Mutating a minibinder against a Hyphomicrobium DUF4258 protein

The target, a DUF4258 domain-containing protein from an unclassified Hyphomicrobium, or possibly one domain of it: MEQTTFKAICELIAQRKVRVSAHAFARCSKRGILTTEVIFGAAVGSPIEDYPDYHVGPAVLVLQYDGTNLPIHALWGLEKGTTEPAVLVTVYRPDRDEWTPDFRTRRR

The starting minibinder, 76 residues long: NEDEDDEEAFQELLWLVFAVDDEEARRMIIRAERVLQALLNSKDPRERRRLRRQFRRLMRRLERLAQRAMREAARQ

Modelled complex:
Amino acid sequence: MEQTTFKAICELIAQRKVRVSAHAFARCSKRGILTTEVIFGAAVGSPIEDYPDYHVGPAVLVLQYDGTNLPIHALWGLEKGTTEPAVLVTVYRPDRDEWTPDFRTRRR
Amino acid sequence: NEDEDDEEAFQELLWLVFAVDDEEARRMIIRAERVLQALLNSKDPRERRRLRRQFRRLMRRLERLAQRAMREAARQ
């Protein structure tokens, strides 16, 4: 697993250099996911997919668990050409029809 | 509009809570986000008004707690 982007994201979160995108906030509201829990839980999460060449900047998909111990996937990134802040791009609850039971691998 | 203003206020206060690294403040901001989400998802004008008052009350309490925690941290 490529960890360079994830390590940068975790370091930025520890430095309080975090932004929640308007898109991510709206998605969280619709799905009952608390952005505060996503931010506080990221450092103990598991990076599951890495997108170092993502068009808008490097990103990592992180498996996290919310305060009720339910799985979430959080897409964390950096904007192209920047080193900060860490951006919460989107969040969702993984669908078992699309992911294996451990929520780490896509079903095809 | 008022929803956008409340969302912006929440985001600003979240940064303050993050900066003070205080467990009570973290629990309070989580509670405030739950109320904000209920407000943003409600279509009943009476419920929205009650939830907005509750949200804004929580935000005021949280701001005072976070500022107190910030002052204590600065004295170290």

The target site combines helical residues, including Phe25, Ser29, Thr35, Thr36, Ile39 and Phe40, with a strand from Val18 to Val20 and the loop residues Arg16, Ile33 and Leu34. The binder meets it with helix 1, which holds the contacts from Glu7 to Ala19, and helix 2, which holds those from Arg26 to Asn41.

Every structure and binding verdict here is a prediction from a modelled interface, not a measurement. Each design is made from and compared with the template, the best design so far.

1. Problem: How does F10W affect recognition of the target? Solution: Predicted recognition suffers. In the template, binder Phe10 rests against target Phe25, one aromatic ring on another. Tryptophan is aromatic too, and larger, but this design cannot be placed reliably on the target, so no new contacts explain the loss. The starting design remains the template.

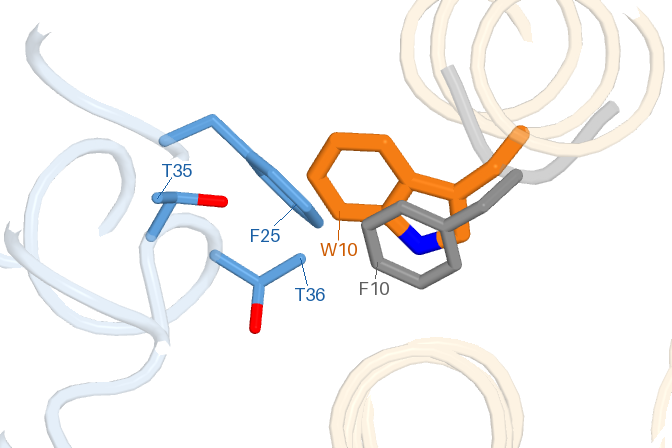
F10W near target Phe25, Thr35 and Thr36, with the old side chain gray, the new one orange and target residues blue. In every panel, a dashed line is a polar contact in that particular model; the text follows the consensus of the predictions, so the two can differ.

2. Problem: Does I29L+E33N+L40H leave binding intact? Solution: No, it is predicted to impair binding, and the docking becomes uncertain. Binder Ile29 touches target Thr36, while binder Leu40 only grazes target Phe25 and Ser29. Binder Glu33 hydrogen bonds to both the backbone and side chains of target Thr35 and Thr36. A shorter, neutral asparagine may not sustain that network, though any of the three mutations could contribute. None is kept.

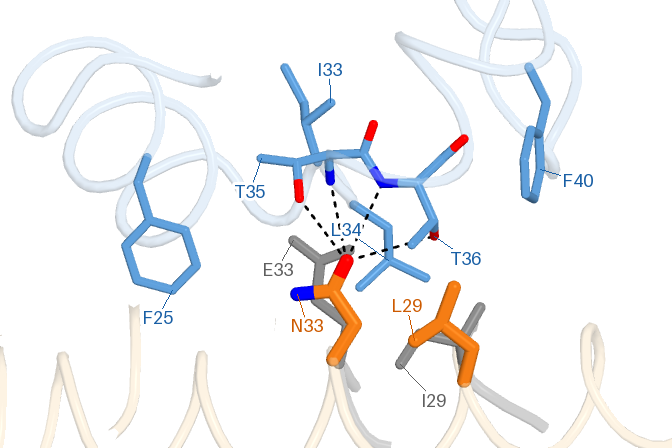
E33N and I29L with target Phe25, Thr35, Thr36 and Phe40.

3. Problem: Is E33Y+R34W a better binder, a worse binder, or equivalent? Solution: A worse binder, by prediction, with no dependable pose. Binder Glu33 and Arg34 both lie against target Leu34, where aromatic rings might seem welcome. Tyrosine, however, lacks the carboxylate that accepts hydrogen bonds from the target's threonine pair, a plausible cost alongside the added bulk. The template stays.

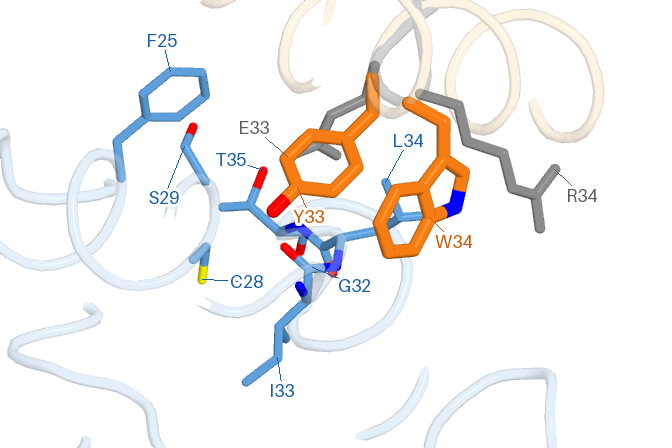
E33Y and R34W, laid onto the template's pose, near target Ile33, Leu34 and Thr35.

4. Problem: What does F10I+Q11I+Q37K do to recognition? Solution: Recognition is expected to suffer, and no clear binding mode emerges. Binder Phe10 gives up the ring that meets target Phe25, while Gln11 has only marginal contacts to lose. On helix 2, binder Gln37 touches target Ser29 and hydrogen bonds to the backbone of target Ile33, a fit lysine may not reproduce. The effects cannot be separated, and all three are dropped.

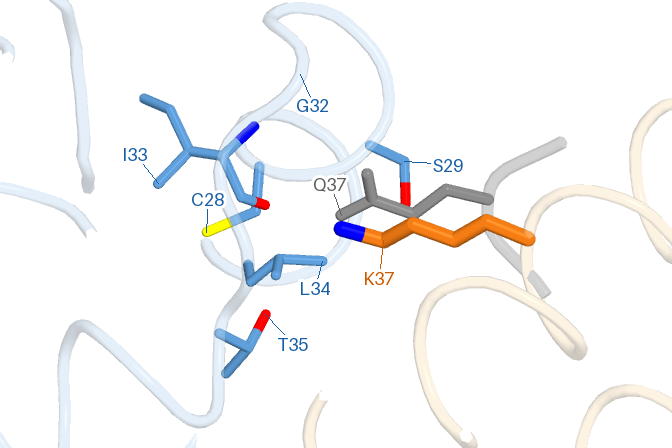
Q37K beside target Ser29, Gly32, Ile33 and Leu34.

5. Problem: Does binding survive L14S+A19W? Solution: No, modelled binding weakens and the pose is unresolved. Binder Leu14 sits against target Thr36, and serine removes most of that nonpolar surface. Binder Ala19 hydrogen bonds to target Arg16 through its backbone, which needs no large side chain, so tryptophan might simply crowd the spot. Neither mutation is retained.

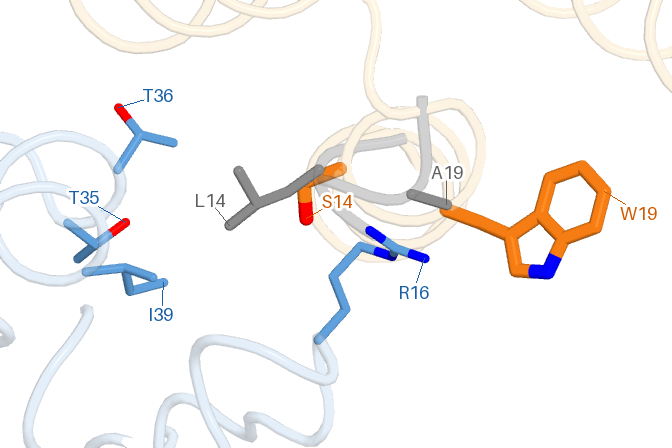
A19W and L14S with target Arg16, Thr35, Thr36 and Ile39.

6. Problem: Is R26T+E33S better, worse, or equivalent? Solution: Worse in the prediction, which settles on no trustworthy arrangement. Threonine shortens the binder side chain that leans on target Phe40. Serine at binder position 33 can hydrogen bond, but is probably too short to span target Thr35 and Thr36 as glutamate does. The template is unchanged.

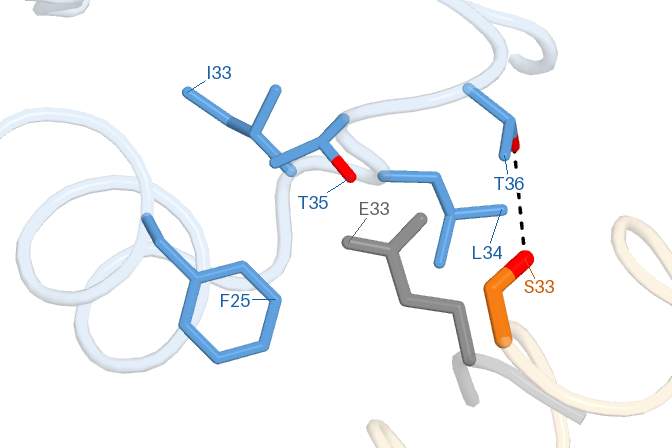
E33S facing target Leu34, Thr35 and Thr36.

7. Problem: How well does the binder recognise the target with Q37N? Solution: Predicted recognition suffers, and the binder's placement becomes doubtful. Asparagine keeps the amide of binder Gln37 but is one carbon shorter. Since this is the only mutation, the likely lesson is reach: the amide must extend to the backbone of target Ile33. Gln37 stays.

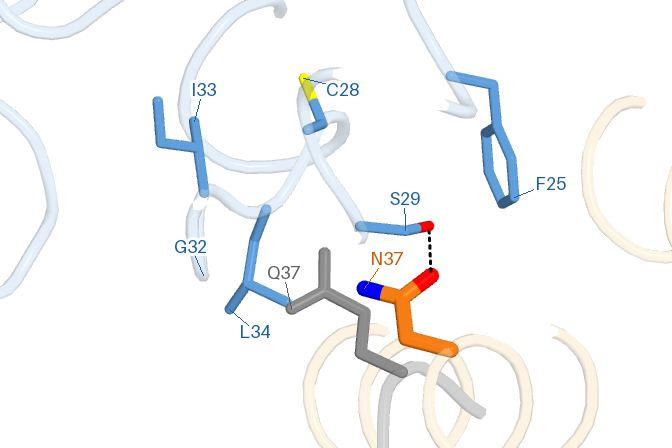
Q37N near target Ser29, Gly32 and Ile33.

8. Problem: Does W15Q leave binding intact? Solution: Yes, predicted binding is essentially untouched. Binder Trp15 lies on target Val18 and Arg19, whereas Gln15 finds no lasting partner. Other contacts shuffle: binder Phe10 gains target Val20 and binder Val17 gains target Phe40, while binder Leu14 and Phe18 lose target Thr36 and Phe40, respectively. The large ring appears dispensable, but without an advantage the mutation is not adopted.

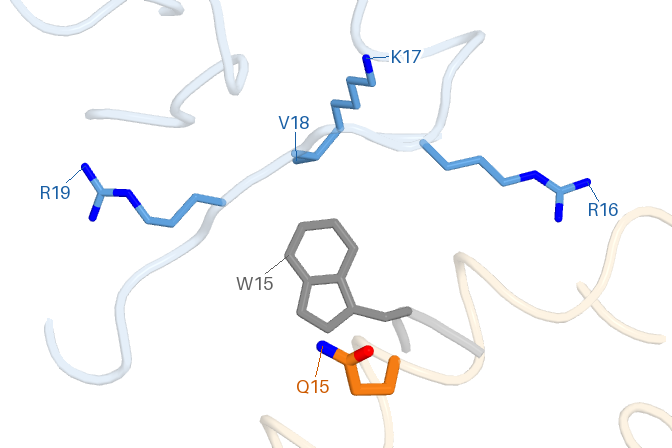
W15Q beside target Arg16, Val18 and Arg19.

9. Problem: Is F18D+I30M a better binder, a worse one, or equivalent? Solution: A worse one, as computed, with no reliable docking. Binder Phe18 nestles among target Ile13, Arg16, Val18, Ile39 and Phe40. Despite the arginine, this patch is mostly hydrophobic, and burying aspartate there is probably costly. Binder Ile30 only skims the target, though its replacement may also matter. Both mutations are discarded.

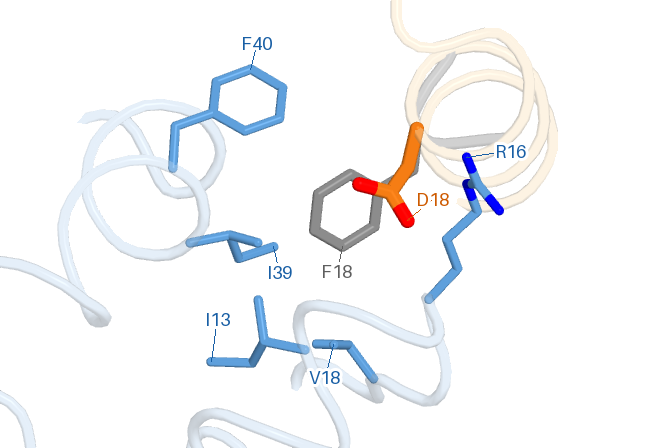
F18D, laid onto the template's pose, among target Ile13, Arg16, Val18, Ile39 and Phe40.

10. Problem: What is the effect of L14M+F18L+A19G on recognition? Solution: Modelled recognition suffers, leaving the pose uncertain. These helix 1 mutations alter the binder's contacts with target Thr36, the hydrophobic patch and Arg16 all at once. Methionine and leucine remain nonpolar, while glycine tends to loosen a helix and might disturb the backbone bond to target Arg16. No one mutation can be blamed, and the template stands.

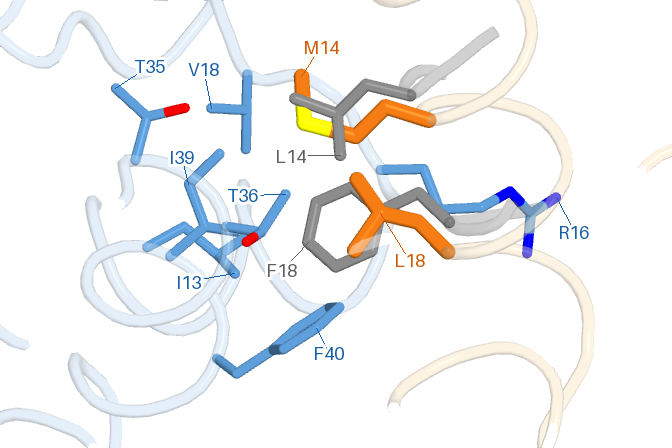
F18L and L14M with target Arg16, Val18, Thr36, Ile39 and Phe40.

11. Problem: Does F18M+R34K preserve binding? Solution: Yes, expected binding is about the same. Binder Met18 holds on to target Arg16, Val18 and Ile39 but loses Ile13 and Phe40, and binder Ile29 picks up the Phe40 contact. Binder Lys34 lies on target Leu34 just as arginine does. Position 18 apparently needs no aromatic ring, but the template is not replaced.

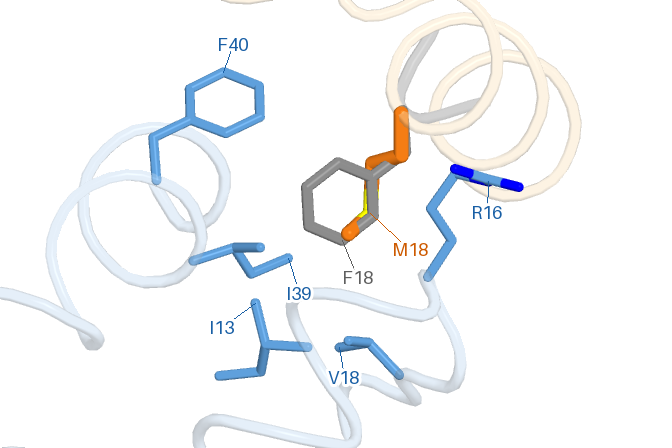
F18M among target Ile13, Arg16, Val18, Ile39 and Phe40.

12. Problem: Is E7T+F18L better, worse, or equivalent? Solution: A better binder, by prediction. Binder Thr7 keeps the contact with target Phe25 while shedding a charge beside that ring. Binder Leu18 retains only target Phe40 from the patch. Binder Ile29 gains target Phe40 and binder Gln37 gains target Leu34, while binder Leu36 loses target Phe25. These contacts do not clearly explain the gain, but F18L evidently can be tolerated, so its companions probably matter in design 10. This design becomes the template.

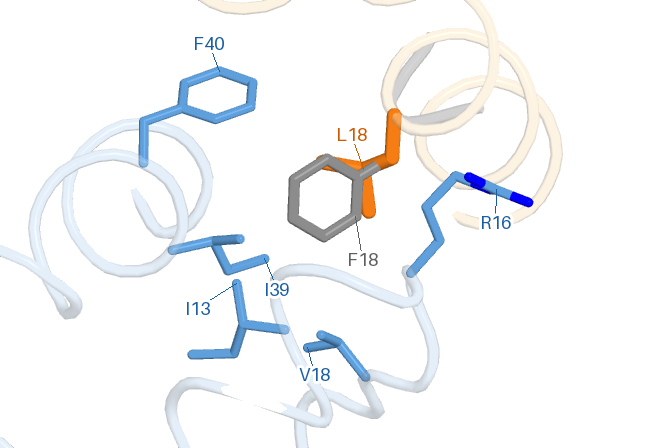
F18L beside target Val18, Ile39 and Phe40.

13. Problem: How does F10W+W15Q+I30T change recognition? Solution: Predicted recognition improves. Binder Trp10 spans target Phe25 and Thr36. Binder Gln15 replaces a tryptophan now making only glancing contact, and hydrogen bonds to the backbone of target Val18. Binder Thr30 trades packing on target Glu37 and Phe40 for a hydrogen bond to Thr36. Binder Glu33 and Leu36 gain target Phe25, though a few contacts lapse, including the salt bridge from binder Arg34 to target Glu37. On their own in the starting design, F10W ranks worse and W15Q neutral, so context seems to matter. All three enter the template.

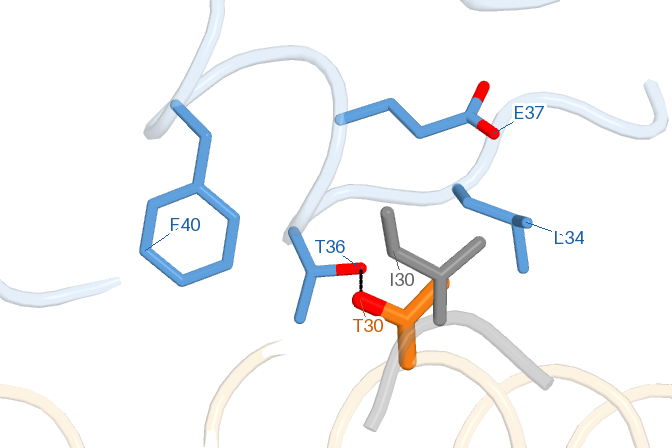
I30T near target Leu34, Thr36, Glu37 and Phe40.

14. Problem: Does L18E+E33K+N41S leave binding intact? Solution: No, predicted binding is far worse, and no credible pose remains. Binder position 18, now only brushing the hydrophobic patch, becomes charged. Binder Lys33 cannot accept the hydrogen bonds that glutamate takes from target Thr35 and Thr36. Serine may also fall short of the target Ser29 backbone, which binder Asn41 bonds to. Each could contribute, and none is kept.

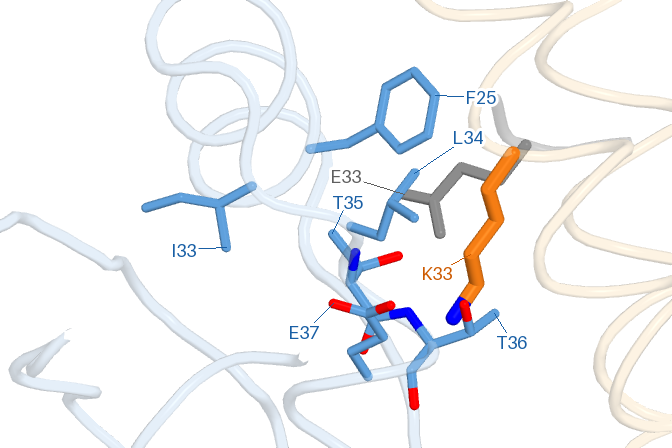
E33K, laid onto the template's pose, facing target Thr35, Thr36 and Glu37.

15. Problem: Is Q11L a better binder, a worse binder, or equivalent? Solution: A better binder in the model. Binder Gln11 hovers at the edge of target Val20, Ser21 and Phe25, whereas Leu11 settles against Val20 and Phe25. As the only mutation it earns the credit, probably because a nonpolar side chain covers this hydrophobic surface better than an amide. It joins the template.

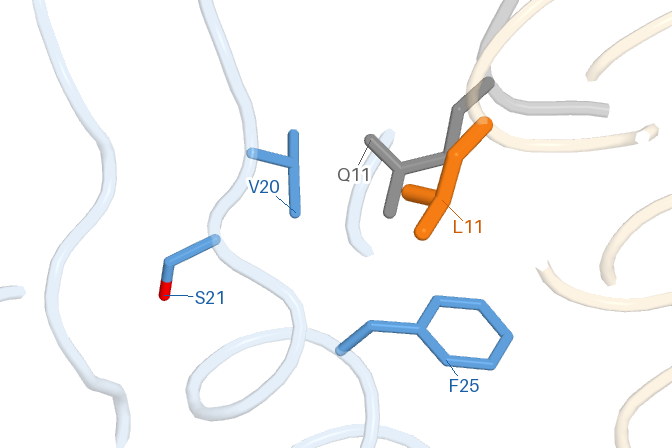
Q11L with target Val20, Ser21 and Phe25.

16. Problem: What does R26V+R31Q do to recognition? Solution: Recognition is predicted to improve. Binder Arg26 touches target Phe40 but brings its positive charge close to target Arg16. Val26 keeps the packing without that charge, and binder Leu18 now rests on target Arg16. Binder position 31 has no consistent contact before or after. Relief of repulsion is the likeliest explanation, although neither mutation is tested alone. Both pass into the template.

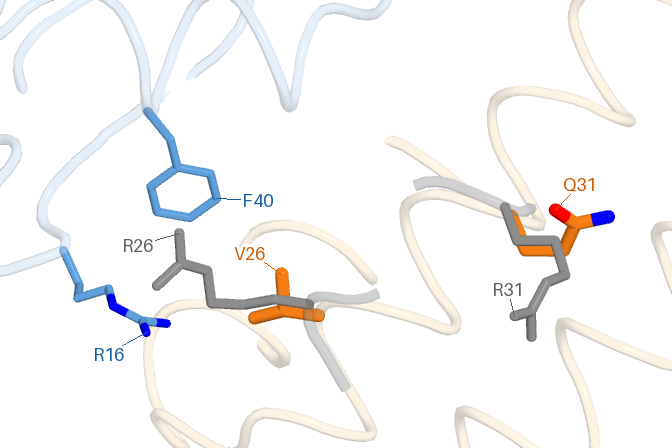
R26V and R31Q with target Arg16 and Phe40.

The best design overall carries E7T+F10W+Q11L+W15Q+F18L+R26V+I30T+R31Q, and has a confidently modelled interface that ranks far above the start.

Its sequence: NEDEDDTEAWLELLQLVLAVDDEEAVRMITQAERVLQALLNSKDPRERRRLRRQFRRLMRRLERLAQRAMREAARQ

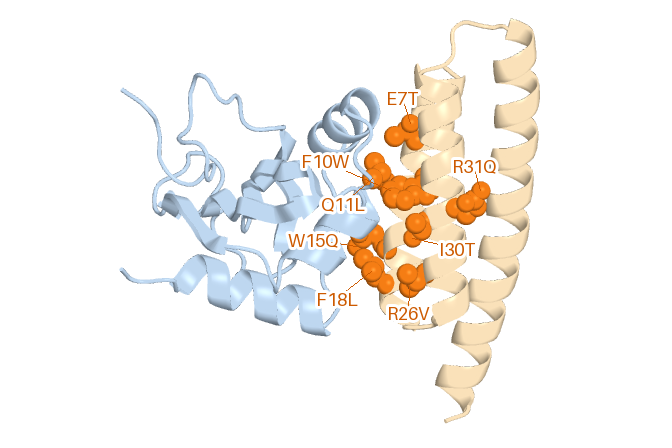
The final complex, with the target pale blue, the binder pale orange and the side chains that differ from the start as orange spheres.

What does this target want from a binder? The predictions favor nonpolar cover over target Phe25 and Val20, supplied by binder Trp10, Leu11, Leu14, Leu36 and Leu40, with Thr7 alongside. Beside that cover they favor hydrogen bonds: binder Glu33 to target Thr35 and Thr36, Thr30 to Thr36, and the amides of binder Gln15, Gln37 and Asn41 to the backbone of target Val18, Ile33 and Ser29, respectively. Near target Arg16 and Phe40, they favor uncharged, hydrophobic side chains at binder positions 18 and 26, with binder Asp21 forming a salt bridge to that arginine from a loop.

The predictions argue against shortening binder Gln37. With less certainty, since these mutations always come with others, they also discourage replacing binder Glu33, putting an acid at binder position 18, or leaving a positive charge near target Arg16.